# Minibinder variants against a Campylobacter antitoxin

The target was the antitoxin component of a Campylobacter toxin-antitoxin system.

Target sequence: MFEKSSVERLKKISDKISSILNKCEDGVAQALADEDVLQPAIMMQFINIHALLKGLQESNDLQALAIFSKDEIRAINAIRNIASHEYERLNFELIEIAIKDYLPTLNQKITSALKPYRKGKSEG

Starting binder sequence: MKVTPDQRRRIREAFARLGPRRRLEVVLTLLEQAAESLADPPDDHAGKRAIDRRVEATIAEAEAD

The two are predicted to dock like this:
Amino acid sequence: MFEKSSVERLKKISDKISSILNKCEDGVAQALADEDVLQPAIMMQFINIHALLKGLQESNDLQALAIFSKDEIRAINAIRNIASHEYERLNFELIEIAIKDYLPTLNQKITSALKPYRKGKSEG
Amino acid sequence: MKVTPDQRRRIREAFARLGPRRRLEVVLTLLEQAAESLADPPDDHAGKRAIDRRVEATIAEAEAD
Repeated sequence: MFEKSSVERLKKISDKISSILNKCEDGVAQALADEDVLQPAIMMQFINIHALLKGLQESNDLQALAIFSKDEIRAINAIRNIASHEYERLNFELIEIAIKDYLPTLNQKITSALKPYRKGKSEG
Repeated sequence: MKVTPDQRRRIREAFARLGPRRRLEVVLTLLEQAAESLADPPDDHAGKRAIDRRVEATIAEAEAD
């Protein structure tokens, strides 16, 4: 049973992951190459995800944290550090793989864990 | 941290052969090396070459798998 604040944070993390995946709909490499619009939007979402994950860690809700593997937490931290600095071409190739291979699985884990808390209460 | 076109090609070729877990381990290692380089940039040429050697070693290990 997750704390209510953890449920809120997990929903927001899932929303932001979905936002990244939607922006990458026509191609992850293509989205990350769009320096004017999609690249900064995607990188900002990683910064937002990191902030939400940090809030979850500070709440010490161990059941909610167990959704995230150590490798997923490490990836989110590393990408956030890159996002707060100047990007390089190699960084985008690595971030592309993380988006393709980590984010869909992580989102499925989050949405599955949230099924008991689905929007039945927020839709009248 | 700059990567040569040859290194990028080698990374892509290795990633195409690696299983999902090994590919993600290599990606994570390289991401962390990049993040460390940005957070604590080398002061001199020797420090820059040390970072480059770590990256090259990671790529070479992935190729050997």

All structures and changes in binding described here were predicted by computation, and none was measured.

## Round 1: Positions 1 and 23

Changing the binder's methionine 1 to isoleucine and arginine 23 to methionine made it less likely to bind, by the model. Met1, in the opening loop, had only brushed the target's Glu88 and Leu90, while Arg23, in helix 2, had formed a salt bridge with target Asp101.

The variant could not be placed reliably on the target, so its new contacts were unknown. Losing the charge pair may have hurt, but the two replacements were not tested separately. The starting design remained the running best.

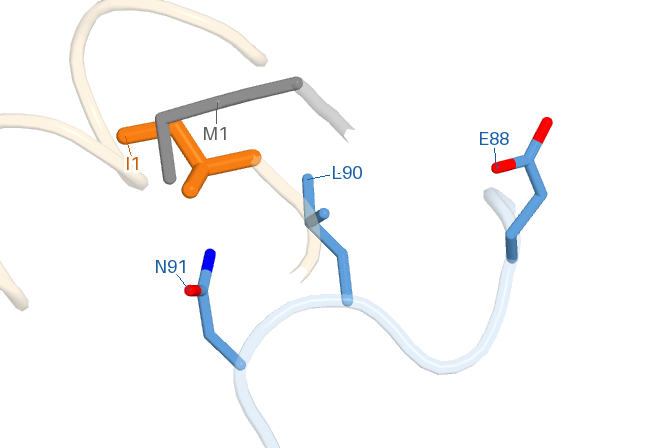
Methionine 1 to isoleucine, with the old side chain in gray, the new one in orange, and target Glu88, Leu90 and Asn91 in blue. Each close-up shows one of several predicted models, with close polar atoms joined by dashes; only those that persist from model to model count as bonds in the text.

## Round 2: Positions 30 and 32

Leucine 30 to methionine, together with glutamate 32 to tyrosine, lowered the modelled likelihood of binding, and neither was kept. In binder helix 2, Leu30 had rested against target Leu94, and Glu32 had paired with the positive charge of target Arg74.

Methionine is more flexible than leucine, and neutral tyrosine cannot form that salt bridge. Either difference could have mattered, but there was no dependable structure to check.

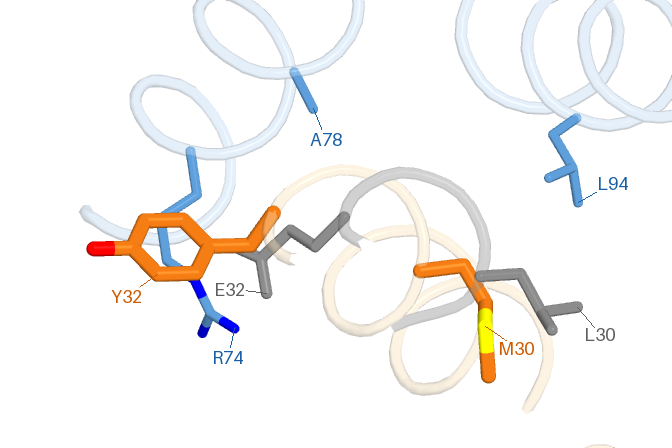
Glutamate 32 to tyrosine and leucine 30 to methionine, overlaid on the earlier design's pose near target Arg74, Ala78 and Leu94.

## Round 3: Positions 24 and 31

With leucine 24 to glutamate and leucine 31 to glutamine, the binder was far less likely to bind, by the model. Its Leu24 had lain against the ring of target Tyr102, and its Leu31 against target Ile79 and Leu94.

Both replacements put polar groups where hydrocarbon had met the target. Burying such groups without partners is costly, which probably explained the drop, although the variant's position on the target was uncertain. The pair was discarded.

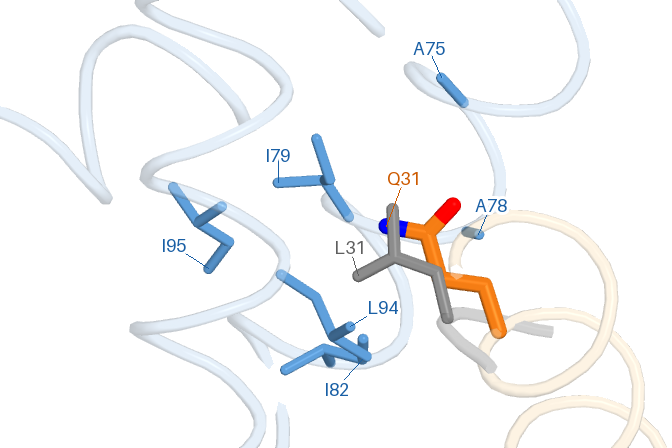
Leucine 31 to glutamine among target Ala75, Ala78, Ile79, Ile82, Leu94 and Ile95.

## Round 4: Positions 31 and 38

Leucine 31 to lysine and leucine 38 to glutamine gave a variant that the model judged less likely to bind. Binder Leu31 had met target Ile79 and Leu94, and Leu38, two helical turns along, had met target Ile82 and His85.

No trustworthy complex emerged. A reasonable inference was that a charge and an amide disrupted the hydrophobic face of helix 2. The starting design stayed in place.

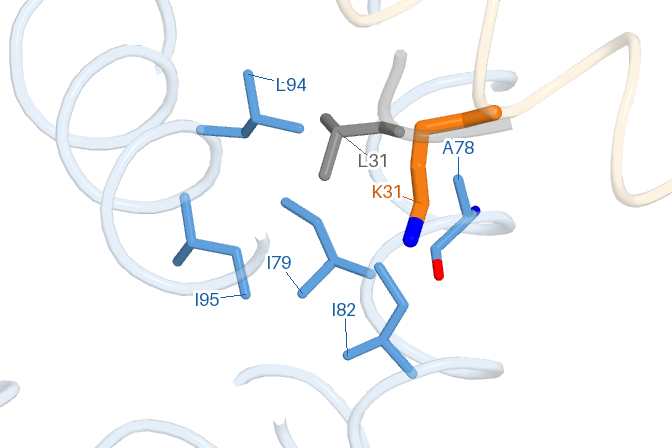
Leucine 31 to lysine, superimposed on the earlier design's pose beside target Ile79, Ile82 and Leu94.

## Round 5: Positions 2 and 24

Lysine 2 to alanine and leucine 24 to phenylalanine left the predicted chance of binding about the same. Binder position 2 traded a glancing contact with target Glu88 for one with Asn91. Phe24 kept the leucine's contact with target Tyr102 and also reached Asp71, Glu72 and Ala75.

Elsewhere, binder Glu32 settled against target Arg74, but the salt bridges from binder Arg12 and Arg23 to target Glu93 and Asp101 disappeared. Gains and losses may have cancelled, and the running best was unchanged.

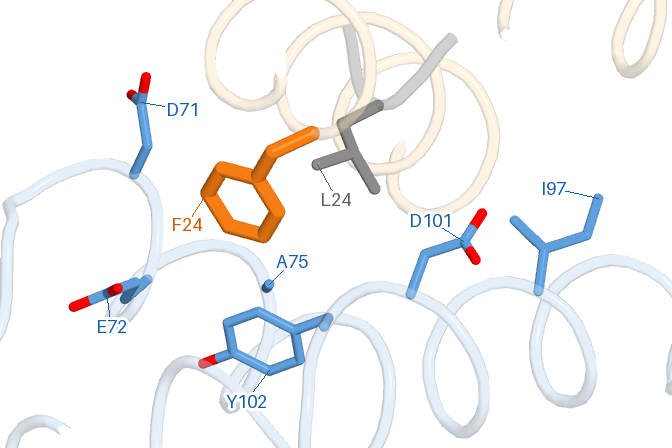
Leucine 24 to phenylalanine with target Asp71, Glu72, Ala75 and Tyr102.

## Round 6: Positions 1 and 34

After methionine 1 to alanine and alanine 34 to serine, the design was about as likely to bind as before, by the model. Binder position 1 lost its faint contacts. Ala34 had only grazed target Ile82 and Asn91, whereas Ser34 made a hydrogen bond to Asn91.

Binder Leu31 also lost its contact with target Ile79. The added hydrogen bond brought no net benefit here, perhaps because it had to compete with water. Neither replacement was retained.

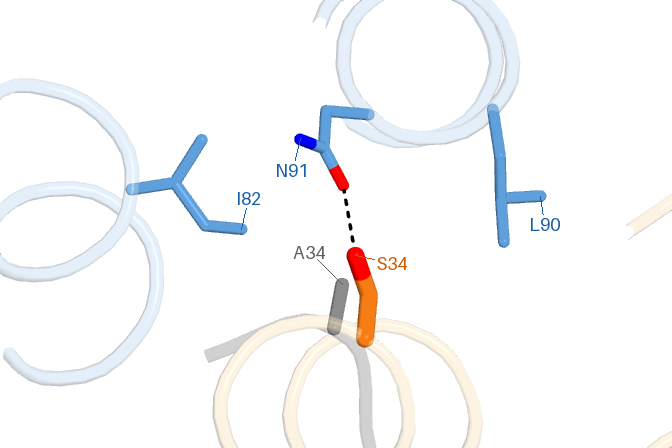
Alanine 34 to serine near target Ile82, Leu90 and Asn91.

## Round 7: Position 31

Leucine 31 to valine, made alone, left the binder less likely to bind in the model and was dropped. The leucine had touched both Ile79 and Leu94 of the target, but the valine variant had no reliable placement.

Valine is hydrophobic too, but it is shorter and less favorable in a helix. This suggested that position 31 needed suitable reach and shape as well as a nonpolar side chain.

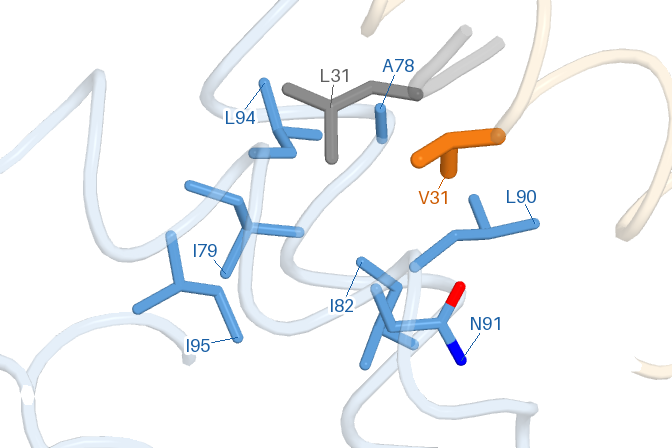
Leucine 31 to valine with target Ala78, Ile79, Ile82, Leu94 and Ile95.

## Round 8: Position 35

Alanine 35 to methionine reduced the predicted likelihood of binding. The small methyl group of binder Ala35 had sat against target Ala78, where the two helices approached closely.

Methionine may have fitted that spot poorly in the starting design, but the complex was too uncertain to show a clash or any general limit on size. Alanine stayed.

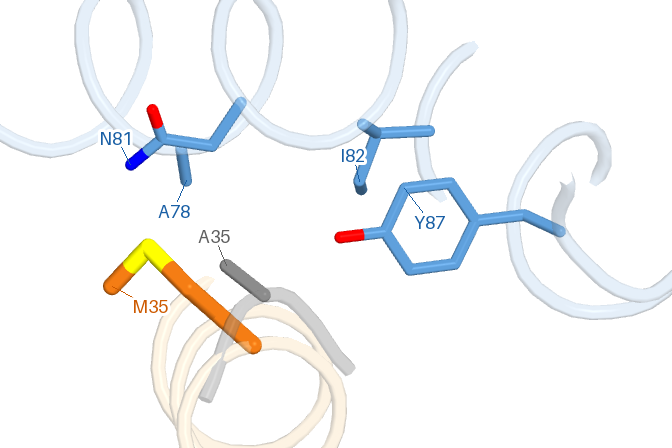
Alanine 35 to methionine beside target Ala78, Asn81, Ile82 and Tyr87.

## Round 9: Positions 28 and 40

Leucine 28 to alanine and aspartate 40 to leucine made the design far more likely to bind, by the model. Binder Ala28 touched target Asp71, Arg74 and Ala75, just as the leucine had. Position 40, in a loop, had no lasting target contact in either form.

Nearby, binder Leu24 gained contact with target Glu72, binder Glu25 met target Asp71, and binder Thr29 hydrogen-bonded to target Arg74. The salt bridges from binder Arg12 and Arg23 were lost. A smaller residue 28 plausibly let helix 2 sit closer, although an indirect contribution from Leu40 could not be excluded. Both replacements entered the running best.

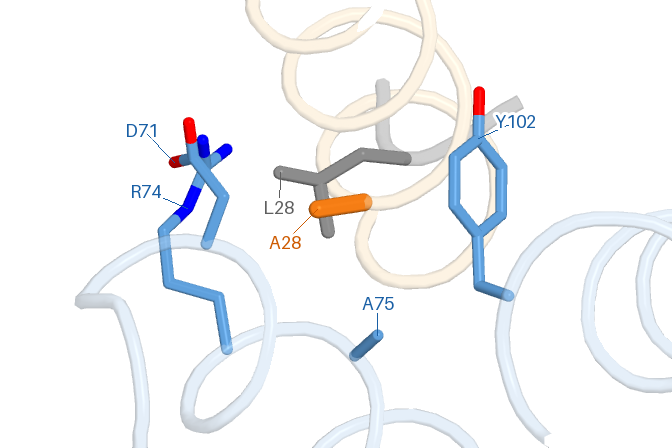
Leucine 28 to alanine with target Asp71, Arg74, Ala75 and Tyr102.

## Round 10: Positions 8 and 31

Combining arginine 8 to lysine with leucine 31 to valine made predicted binding far less likely, so both were rejected. Binder Lys8 kept the salt bridge to target Glu93 and added one to Glu96. Where Leu31 had reached target Ala75, Ile79 and Leu94, Val31 met Ala78 and Ile79.

Binder Val27 shifted from target Ile97 to Ala98, and binder Leu24 lost its backbone hydrogen bond to target Tyr102. Given round 7, the valine was the likelier cause, though the lysine was never tested alone.

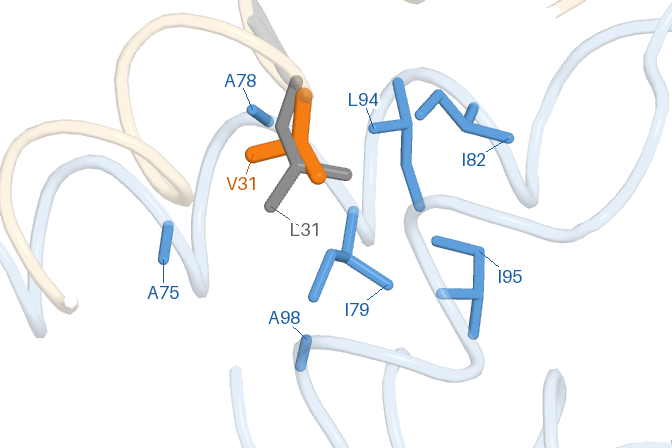
Leucine 31 to valine among target Ala75, Ala78, Ile79, Leu94 and Ala98.

## Round 11: Position 12

Arginine 12 to aspartate raised the modelled likelihood of binding and was carried forward. Neither the arginine in the running best nor the new aspartate touched the target consistently.

The difference appeared one turn away on helix 1, where binder Arg8 gained a salt bridge to target Glu96 and contact with Ile97, while also nearing the positive Lys100. Reversing a neighboring charge may have helped Arg8 take up that position, which would make the benefit indirect.

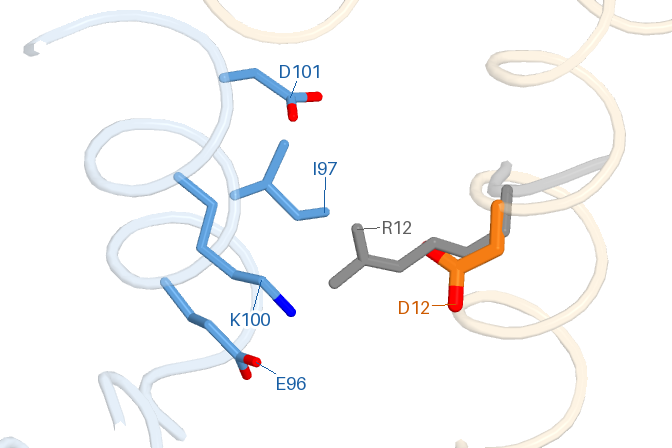
Arginine 12 to aspartate with target Glu96, Ile97, Lys100 and Asp101.

## Round 12: Positions 27 and 34

Valine 27 to leucine and alanine 34 to methionine produced a design that was more likely to bind, by the model. Binder Leu27 kept the valine's contacts with target Ile97 and Tyr102 and added Leu94 and Ala98. Binder Ala34 had skimmed target Ile82 and Leu94, whereas Met34 lay firmly against both and against Leu90.

The longer side chains appeared to fill spare room along the target's hydrophobic surface. Their individual shares were unknown, and both joined the running best.

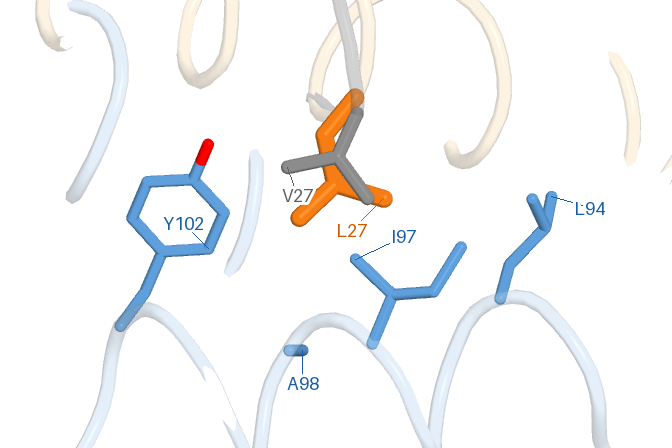
Valine 27 to leucine with target Leu94, Ile97, Ala98 and Tyr102.

## Round 13: Positions 3 and 28

With valine 3 to arginine and alanine 28 to leucine, the predicted chance of binding fell sharply. Binder Val3 had nestled against target Glu93 and Leu94 and made a backbone hydrogen bond to Asn91. Arg3 kept only the Leu94 contact. Binder Met1 lost its backbone hydrogen bond with target Arg89, and binder Lys2 came away from Arg89 and Leu90.

Leu28 touched the same target residues as the alanine. The visible damage therefore pointed to the opening loop, although the returning bulk at position 28 may have contributed. Neither replacement was kept.

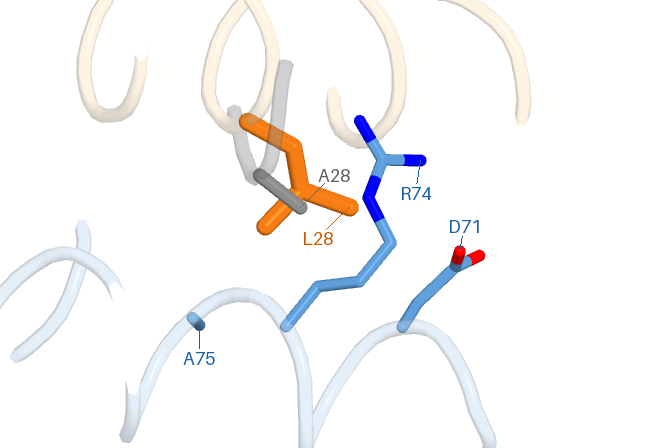
Alanine 28 to leucine beside target Asp71, Arg74 and Ala75.

## Round 14: Positions 32 and 35

Glutamate 32 to tyrosine and alanine 35 to lysine made no clear difference to the modelled likelihood of binding. Binder Tyr32 still leaned on target Arg74, without the salt bridge. Lys35 made fuller contact with target Ala78 and Asn81 than the alanine had, so a long side chain could be accommodated in this design.

Binder Leu27, Ala28 and Thr29 lost their respective links to target Leu94, Ala75 and Arg74. The lysine's contacts may have offset these losses, and the running best stood.

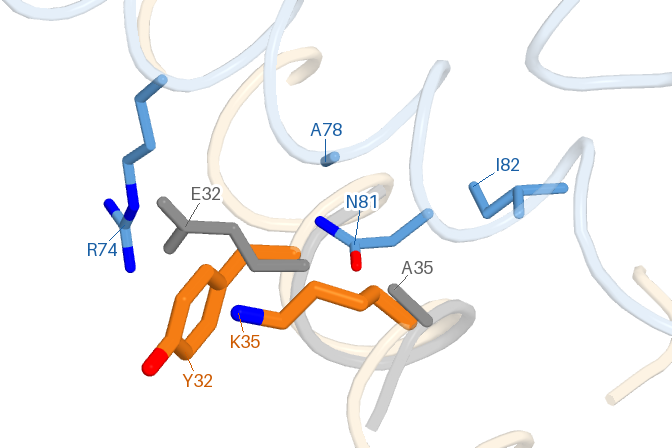
Alanine 35 to lysine and glutamate 32 to tyrosine with target Arg74, Ala78, Asn81 and Ile82.

## Round 15: Positions 3 and 24

Valine 3 to leucine plus leucine 24 to phenylalanine left the binder far less likely to bind, by the model, and the pair was set aside. Binder Leu3 still touched target Glu93 and Leu94 but lost the backbone hydrogen bond to Asn91. Binder Met1 and Lys2 lost the same contacts as in round 13.

Phe24 added target Ala75 but gave up the backbone hydrogen bond to Tyr102, and binder Glu25 came near the like charge of target Asp71. Since phenylalanine had been tolerated in round 5, in a different background, suspicion fell mainly on position 3.

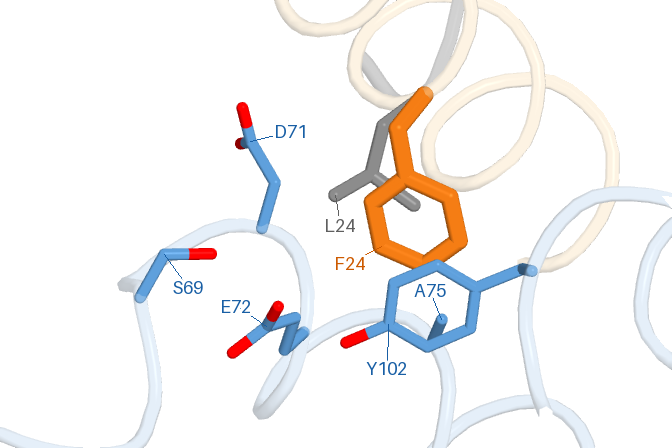
Leucine 24 to phenylalanine near target Ser69, Asp71, Glu72, Ala75 and Tyr102.

## Round 16: Position 25

Glutamate 25 to arginine left the design about equally likely to bind in the model. Both binder side chains rested on target Asp71. A positive charge beside an aspartate might seem attractive, but no salt bridge appeared, and the glutamate was retained.

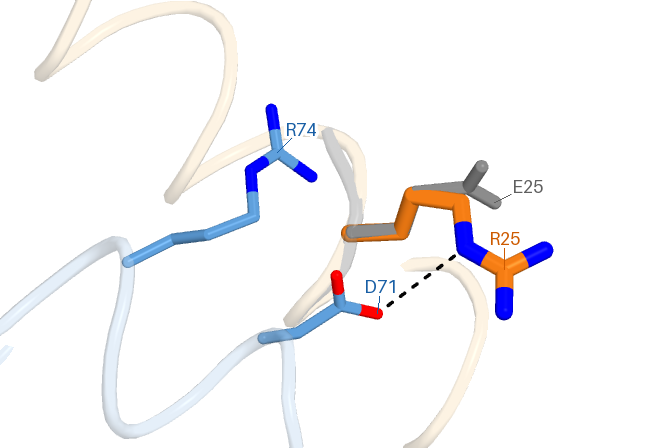
Glutamate 25 to arginine beside target Asp71 and Arg74.

## Round 17: Position 25

The predicted likelihood of binding held steady with glutamate 25 to glutamine, which was not adopted. Binder Gln25 preserved the contact with target Asp71. Negative, positive and neutral side chains had now fared alike, suggesting that charge mattered little here.

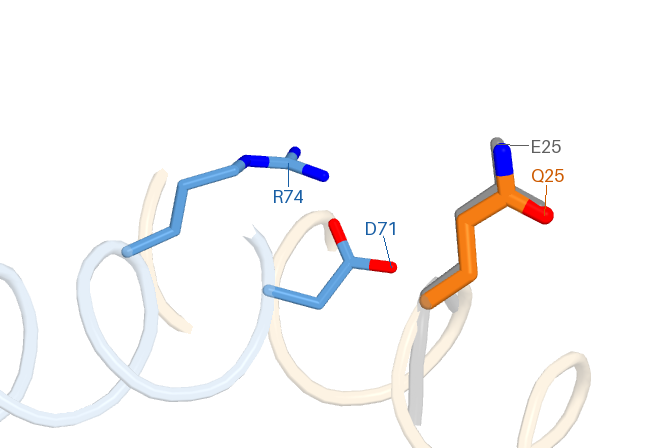
Glutamate 25 to glutamine beside target Asp71 and Arg74.

## Round 18: Position 34

Methionine 34 to glutamine gave a binder roughly as likely to bind as the running best, by the model. Gln34 stayed against target Ile82 and Leu94, lost Leu90, and hydrogen-bonded to the backbone of Asn91. Binder Met1 lost its backbone bond with target Arg89.

Glutamine is close to methionine in length, and its amide found a partner, which probably made the polarity acceptable. The running best kept Met34.

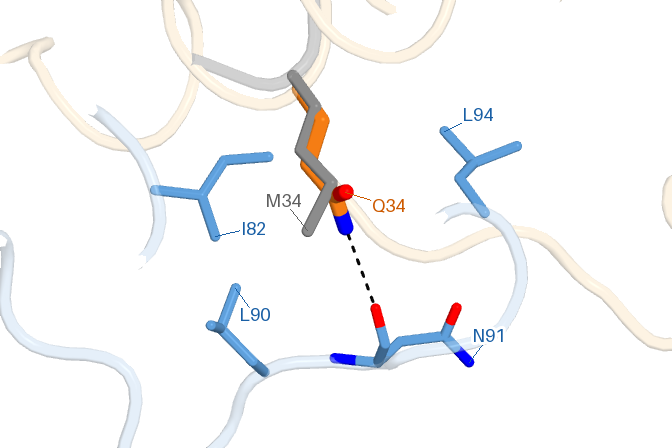
Methionine 34 to glutamine with target Ile82, Leu90, Asn91 and Leu94.

## Round 19: Position 28

Alanine 28 to valine left the computed chance of binding essentially unchanged. Binder Val28 met target Asp71, Arg74 and Ala75 as before, but the contacts that binder Leu24, Glu25 and Thr29 had gained in round 9 vanished.

This fitted the idea that bulk here held the helix away. It also suggested that those contacts alone did not explain the large gain in round 9. Alanine was kept.

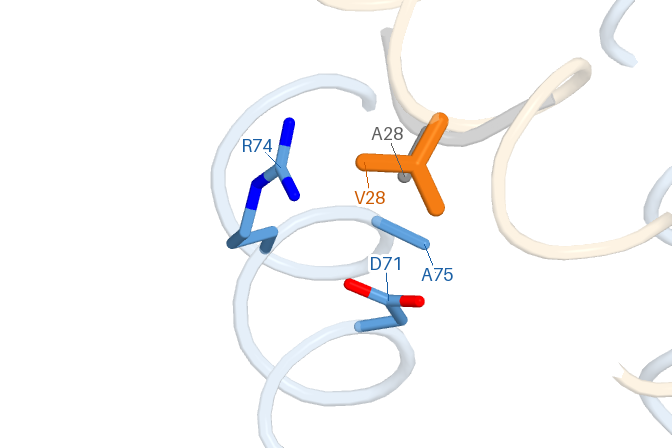
Alanine 28 to valine with target Asp71, Arg74 and Ala75.

## The overall best design

The design from round 12 finished as the best and was far more likely to bind than the start, by the model. It carried arginine 12 to aspartate, valine 27 to leucine, leucine 28 to alanine, alanine 34 to methionine and aspartate 40 to leucine.

Final binder sequence: MKVTPDQRRRIDEAFARLGPRRRLEVLATLLEQMAESLALPPDDHAGKRAIDRRVEATIAEAEAD

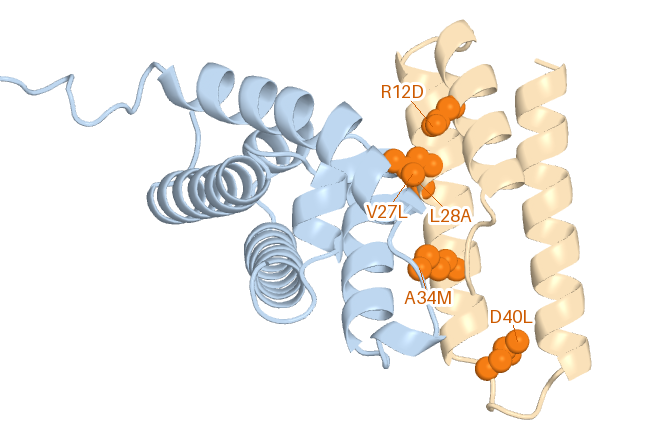
The whole final complex, with the target in pale blue, the binder in pale orange, and side chains that differ from the start as orange spheres.

## What this target wants from a binder

The predictions favored a hydrophobic face on binder helix 2, built from Leu24, Leu27, Leu30, Leu31, Met34 and Leu38, covering target Ile79, Ile82, Leu90, Leu94, Ile97 and Tyr102. Leucine at 31 had the clearest support. Longer side chains at 27 and 34 helped together, and glutamine could stand in at 34. Position 28 appeared to suit a smaller residue, alanine or valine, though alanine's gain came jointly with Leu40.

Outside that helix, the model favored binder Val3, with the opening loop's backbone bonded to target Arg89 and Asn91. It also favored Asp12 near binder Arg8, which paired with target Glu93 and Glu96. Binder position 25 accepted either charge or none.

The things to avoid, by these predictions, were shorter or polar residues at binder position 31 and, on the evidence of paired replacements only, polar residues at 24 and 38, leucine at 28, and larger residues at 3. Methionine at 35 was unfavorable in the starting design, although lysine there was tolerated later alongside Tyr32.